# Nanobody replacements against a DUF3227 domain protein

The target is a DUF3227 domain-containing protein from a Candidatus Bathyarchaeota archaeon.

Target sequence: MTETEELFNNILIEAIDEGLLILSESGREVVYFHLHNFYGLKKEDIPKNLVTFLNCIRKIFGSGAFVIEKSIIRTLYKKIGLEFSEKEEYDFIKCLDALKEHFRKGL

Starting nanobody (the binder), numbered sequentially: QVQLVESGGGLVQPGGRLRLSCAASGFSVSNGLTQWYRQSPGTERELVAAIAGSKGTTDYGDSVKGRFTISRDNAKTTVYLEMNSLKPEDTATYYCSAFAGRGPYWGRGTQVTVSS

Predicted starting complex, target first:
């Protein structure tokens, strides 16, 4: 894993941590508990296991998972200095892949 | 103990309106995530609306945008769903959901039937 990729992954973990706060602090901890205990995934490993993380969120929230996904994306945009549009539709995986590529090129 | 109790459902004609209430007890609605879902028999639950965070940011499912409005009254610990321009396809059991304590909590649901 490159230094740039490692840096992006750390920023993504921060964005997930902050983005989950729309659930309150206790709600965030419930998500991490589910992720670890039912999916075997620790917070630090989420960037390498985004599909698993997404599956966990979608299992918990159903179609309402997009609210959490959008909160994470919004937070990530802010952290890397890009403008977020509340009116755009976002595919979580595709968006994160595009942001990772943007981050790599802008360094 | 966390409890969610929905009310306000009923039978209405197409084009009508209803206001659903979700009374919460055992937690605050002021800074977490509260959602309305709906489900018809044989289908998956579908997000209708959400209100989240201390700023009360709202989101809606595509099929209800512009017709439904979610709001909350923090003093009464109640979340509302104002439904306008109702269509037969809005017929469903409507559930309130909240994140508190150890997991998501669901109410028992309230039936909304839109029929001539």
């Amino acid at each position: 894993m490159t230094e740039t990729e490692e840096l992006f992954n750390n920023i993504l973990i921060e964005a997930i941590d902050e983005g989950l706060l729309i659930l309150s602090e206790s709600g965030r901890e419930v998500v991490y508990f589910h992720l670890h205990n039912f999916y075997g995934l620790k917070k630090e490993d989420i960037p390498k296991n985004l599909v698993t993380f997404l599956n966990c969120i979608r299992k918990i929230f159903g179609s309402g998972a997009f609210v959490i996904e959008k909160s994470i994306i919004r937070t990530l945009y802010k952290k890397i200095g890009l403008e977020f549009s509340e009116k755009e539709e976002y595919d979580f995986i595709k968006c994160l892949d595009a942001l990772k590529e943007h981050f790599r090129k802008g360094l | 103990q966390v409890q969610l109790v929905e009310s306000g459902g009923g039978l209405v004609q197409p084009g009508g309106r209803l206001r659903l209430s979700c009374a919460a007890s055992g937690f605050s609605v002021s800074n977490g995530l509260t959602q309305w879902y709906r489900q018809s028999p044989g289908t998956e639950r579908e997000l209708v609306a959400a209100i989240a965070g201390s700023k009360g940011t709202t989101d809606y499912g595509d099929s209800v945008k512009g017709r439904f409005t979610i709001s909350r009254d923090n003093a009464k610990t109640t979340v509302y769903l104002e439904m306008n321009s109702l269509k037969p396809e809005d017929t469903a059991t409507y559930y309130c959901s909240a994140f508190a304590g150890r997991g998501p909590y669901w109410g028992r649901g309230t039936q909304v039937t839109v029929s001539s």

All structures and binding outcomes here are computed rather than measured, and may be mistaken.

## 1. D59N

Binder D59, in CDR2, rests against target F66 and forms a salt bridge with target K70. With D59N, the model rates the nanobody less likely to bind and cannot place it reliably. Asparagine keeps the size but drops the charge, which suggests that the salt bridge matters.

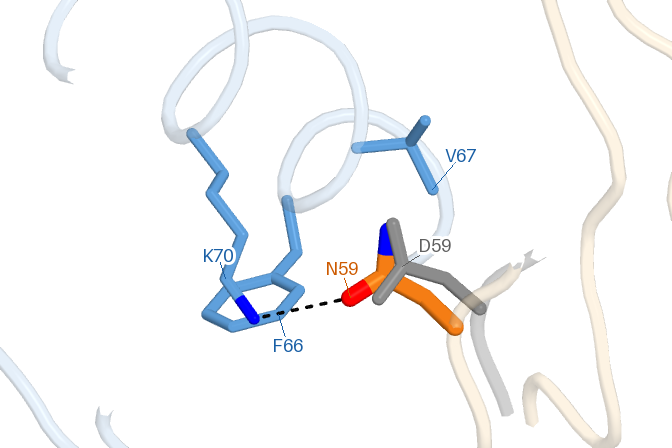
D59N beside target F66, V67 and K70, with the old side chain gray, the new one orange and target residues blue. These views use one predicted model apiece and draw its polar contacts as dashes; the discussion ignores those that don't recur across predictions.

## 2. L33M and F99Y

L33, in CDR1, contacts target L23 and F61 and makes a backbone hydrogen bond with I22. F99, in CDR3, covers target L23, G27, V30, I60 and F61. The double mutant is less likely to bind, by the model, and its position is uncertain. Tyrosine's hydroxyl may suit this nonpolar patch poorly, but either replacement could be responsible.

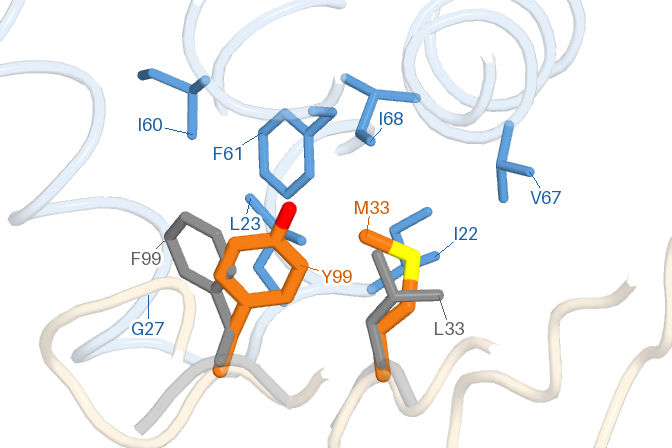
L33M and F99Y laid onto the earlier pose, near target I22, L23, I60 and F61.

## 3. D59F and G103D

D59 pairs with target K70, while G103, in CDR3, grazes target V30. Binding becomes less likely in the model, which finds no dependable arrangement. Phenylalanine cannot form the salt bridge, and aspartate brings charge near a nonpolar residue, so both may contribute.

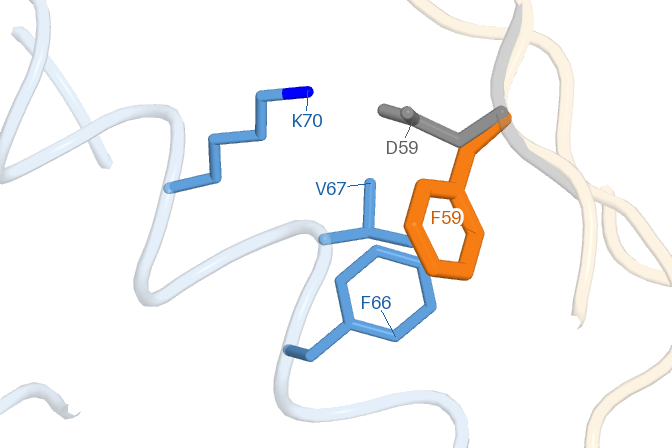
D59F laid onto the earlier pose, with target F66, V67 and K70.

## 4. F99I

This mutant changes only F99, whose ring lies across the patch around target V30 and F61. The model judges it less likely to bind and leaves its placement unresolved. Hydrophobicity alone appears insufficient, and the shorter, branched isoleucine may fill the site poorly.

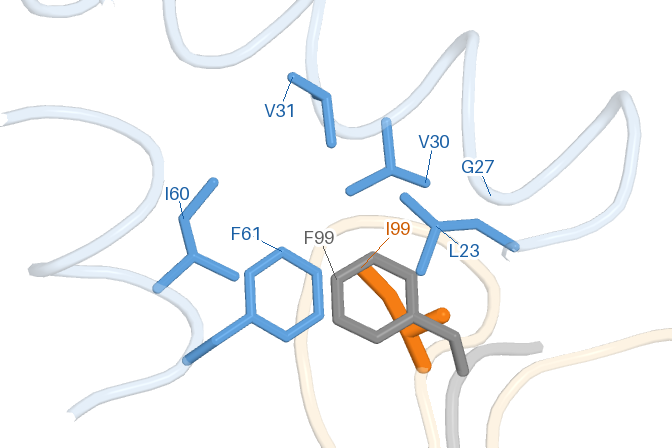
F99I among target L23, G27, V30, V31, I60 and F61.

## 5. L33V

L33 reaches target L23 and F61 with its side chain. Valine makes the nanobody less likely to bind, by the model, with no trustworthy binding geometry. Since methionine also appeared in a weaker mutant, leucine's length and shape may fit best.

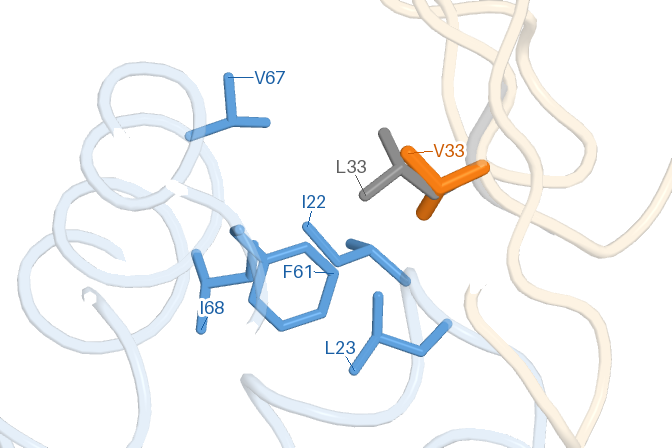
L33V laid onto the earlier pose, near target I22, L23 and F61.

## 6. S54R and A100G

Neither S54, in CDR2, nor A100, in CDR3, touches the target consistently. The model finds this mutant more likely to bind, and both replacements are carried forward. The new residues also make no lasting contact, but binder N31 gains a backbone hydrogen bond with target S24. An indirect change in loop shape is plausible, though it cannot be assigned to either replacement.

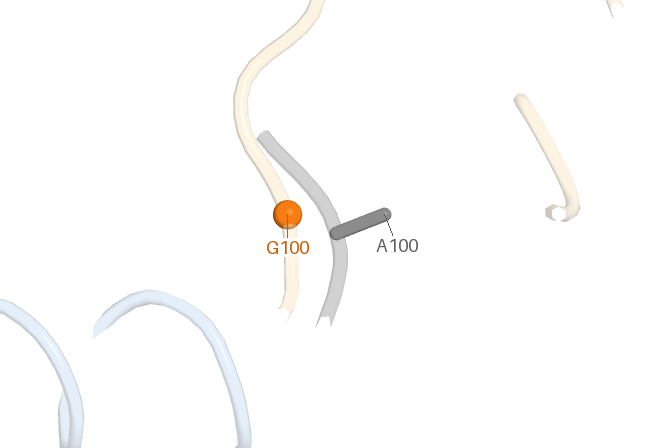
A100G, with no target residue close enough to be drawn.

## 7. D59N and F99M

In the best design so far, D59 pairs with target K70 near the like-charged E86, and F99 covers its nonpolar patch, now including target V31. The mutant is far less likely to bind, by the model, and has no reliable placement. D59N was already unfavorable alone, so methionine's share is unknown.

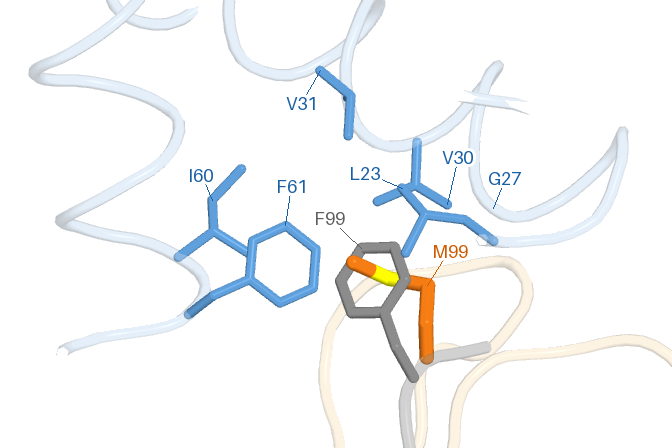
F99M with target L23, G27, V30, V31, I60 and F61.

## 8. G103S and P104L

These CDR3 neighbors sit at the edge of the interface, G103 brushing target V30 and P104 brushing I60. Together the replacements leave the nanobody less likely to bind in the model, and its orientation is uncertain. Exchanging both glycine and proline could alter the loop's shape, but their effects are not separated.

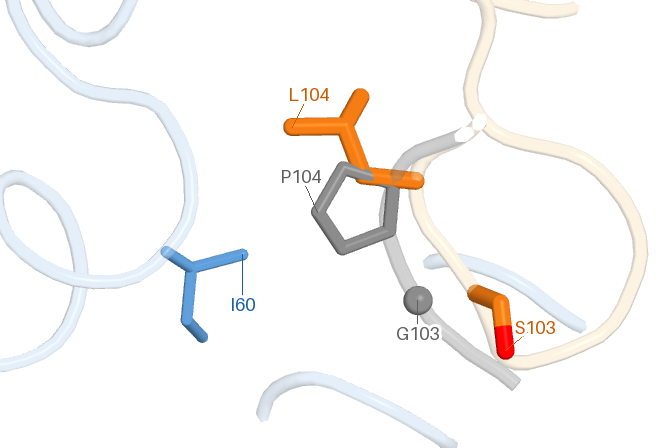
G103S and P104L near target I60.

## 9. N31D and P104I

N31, in CDR1, hydrogen-bonds to target S24 through the backbone, and P104 lightly touches target I60. By the model, this pair is less likely to bind than the best design so far. D31 loses the bond and only skims target L21 through S24, while I104 comes no closer to I60. The lost bond may explain the decline.

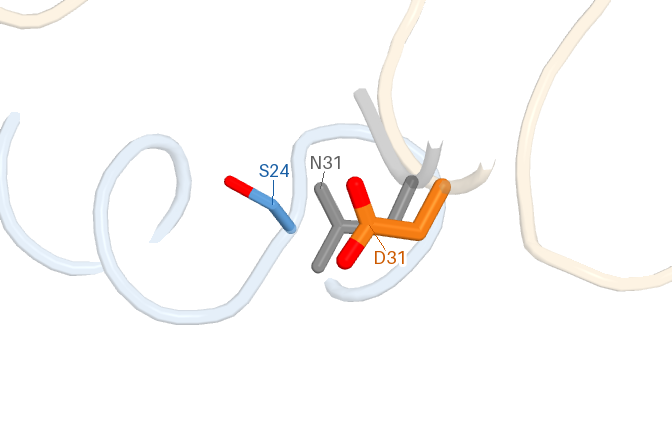
N31D beside target S24.

## 10. T57N and P104L

T57, in CDR2, has no persistent target contact, and P104 only grazes target I60. The mutant is more likely to bind, by the model, and both replacements are kept. L104 rests against target F61, and N57 brushes R74. Binder L47 and D59 gain contacts with target S63 and V67 respectively, while binder Y37 loses its packing against G64.

Leucine against an aromatic ring is a plausible gain, though it is not isolated. Its presence here suggests that G103S was the liability in mutant 8.

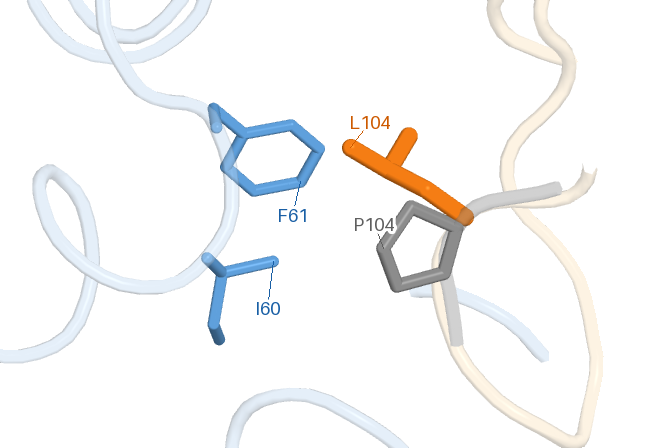
P104L with target I60 and F61.

## 11. Q35F

Q35, beside CDR1, now makes only glancing contact with target F61, G64 and V67. Phenylalanine makes binding more likely in the model and is retained. F35 sits against target F61, and binder L33 shifts from F61 to V67 and I68. Binder L33 and G53 both lose backbone hydrogen bonds with target I22. An aromatic ring in place of a loosely engaged amide probably suits this nonpolar surface enough to offset those losses.

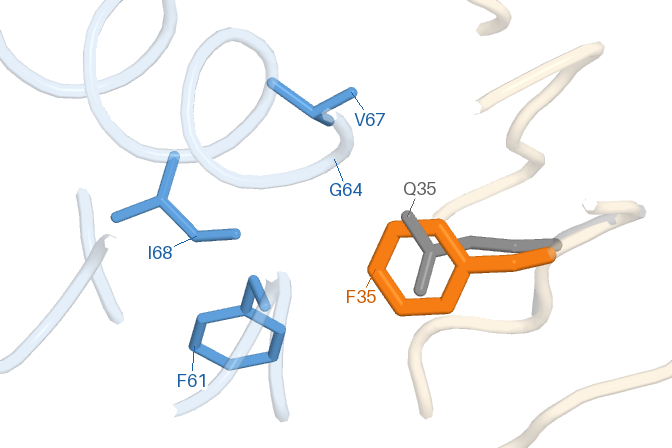
Q35F among target F61, G64, V67 and I68.

## 12. N31W

At this stage N31 only skims target I22, L23 and S24. The model rates the tryptophan mutant less likely to bind. W31 finds no lasting contact, and binder A52 loses its hold on target I22. As with aspartate, the replacement may disturb how the loops meet this edge of the site.

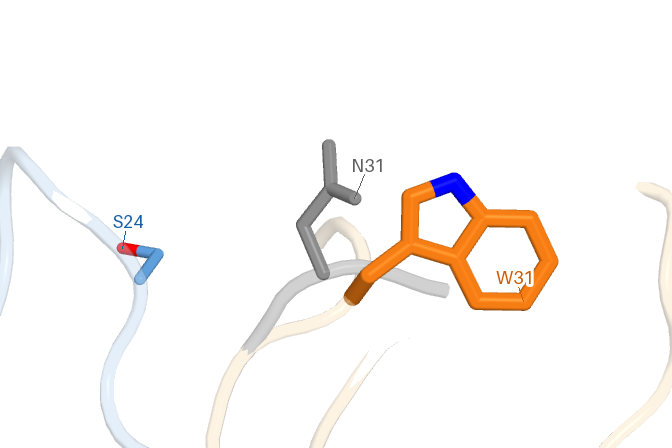
N31W near target S24.

## 13. K55G

K55, in CDR2, makes no consistent contact with the target. With glycine here, the nanobody is more likely to bind, by the model, and this becomes the best design so far. G55 does not engage the target either, and binder L33 loses contact with target I68. The contacts do not explain the gain.

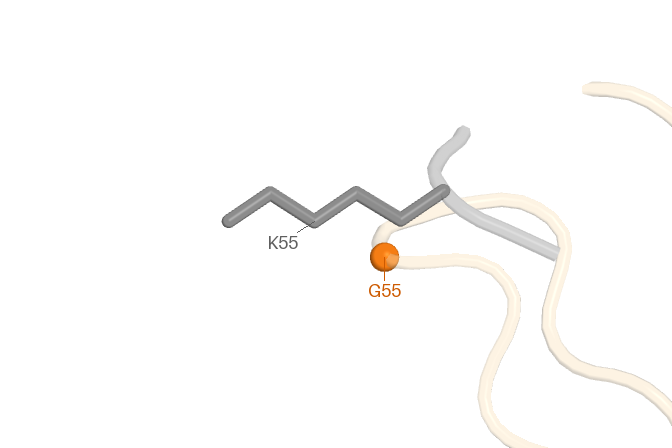
K55G, with no target residue near enough to be shown.

## 14. D59V

D59 lies against target F66 and V67 and pairs with K70, close to E86. The valine mutant is far less likely to bind in the model. V59 keeps both nonpolar contacts but loses the salt bridge. Binder F35 gains target G64, while binder L47 loses F66. Every uncharged residue tried at 59 accompanies a decline, suggesting that attraction to K70 outweighs any repulsion from E86.

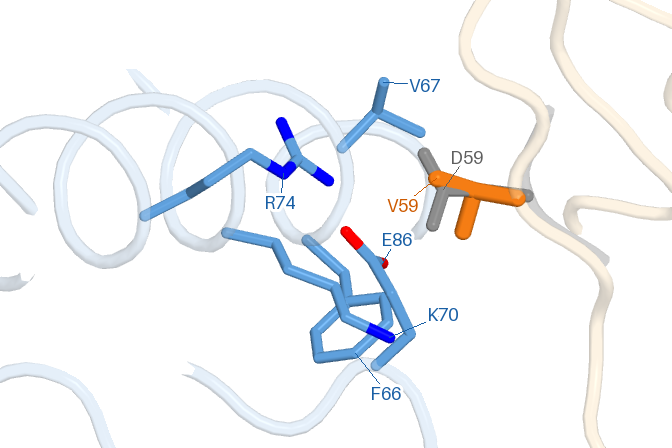
D59V with target F66, V67, K70, R74 and E86.

## 15. F99M and R102W

F99 spans target L23, G27, V30, V31, I60 and F61, whereas R102, also in CDR3, has no stable partner. The model finds the double mutant more likely to bind, and both replacements are carried forward.

M99 covers less, touching only target V30 and F61. W102, however, lies against target F33 and makes a hydrogen bond to H34 involving the backbone, and binder L104 adds target I60. The new aromatic contact may compensate for the smaller methionine, although neither replacement is tested alone.

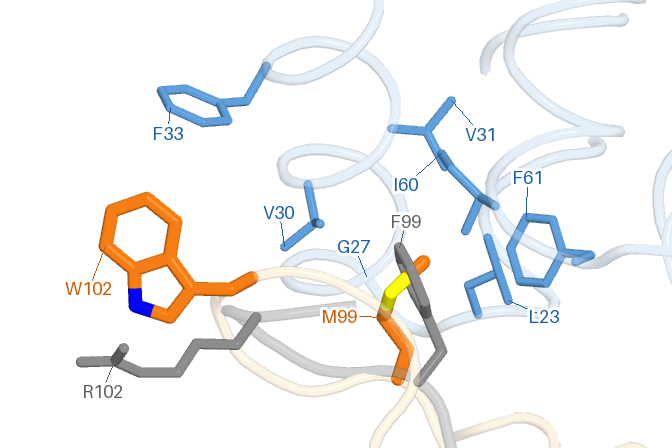
F99M and R102W near target V30, F33, I60 and F61.

## 16. G103L

G103 lightly touches target V30 and H34. Leucine leaves the nanobody far less likely to bind, by the model. L103 makes no sustained contact. Binder W102 gains target V30 but loses its bond to H34, and binder L104 loses I60. Glycine probably permits a backbone shape that positions both neighbors, consistent with the weaker mutants containing aspartate or serine here.

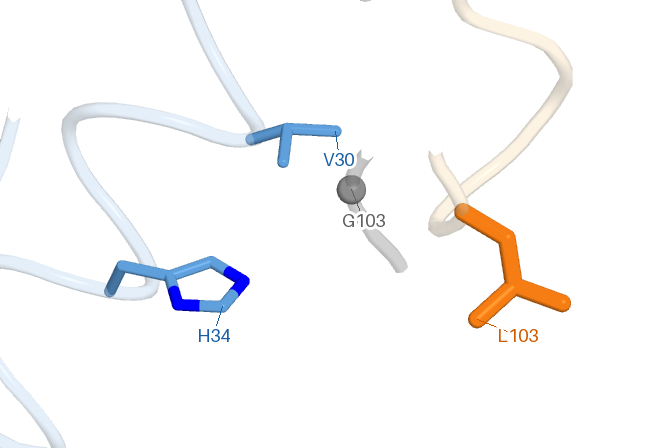
G103L beside target V30 and H34.

## What the target favors

Mutant 15 is the best design overall. It carries Q35F, S54R, K55G, T57N, F99M, A100G, R102W and P104L, and is far more likely to bind than the start, by the model, with a confidently predicted interface.

Final sequence: QVQLVESGGGLVQPGGRLRLSCAASGFSVSNGLTFWYRQSPGTERELVAAIAGRGGNTDYGDSVKGRFTISRDNAKTTVYLEMNSLKPEDTATYYCSAMGGWGLYWGRGTQVTVSS

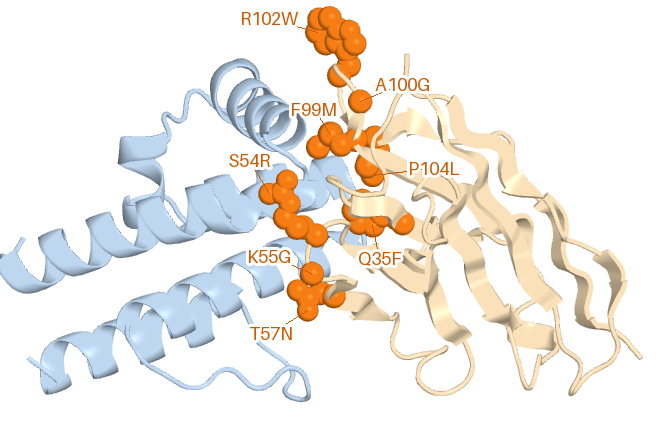
The final complex, with the target pale blue, the binder pale orange and side chains that differ from the start as orange spheres.

The predictions favor nonpolar side chains over the target's helical surface. Binder F35, M99 and L104 gather around target F61, and W102 extends the interface to F33 and H34. Binder L33 contacts target I22, L23 and V67, and its backbone bond to I22 is present again in the final complex. Framework residues Y37 and L47, never varied, add hydrogen bonds and packing along target F61 to F66.

The predictions also favor a negative charge at binder position 59, facing target K70, along with glycine at 103, leucine at 33 and asparagine at 31. Position 99 accepts phenylalanine, or methionine alongside W102, while mutants with isoleucine or tyrosine fare worse. The clearest things to avoid are removing the charge at 59 and adding a side chain at 103.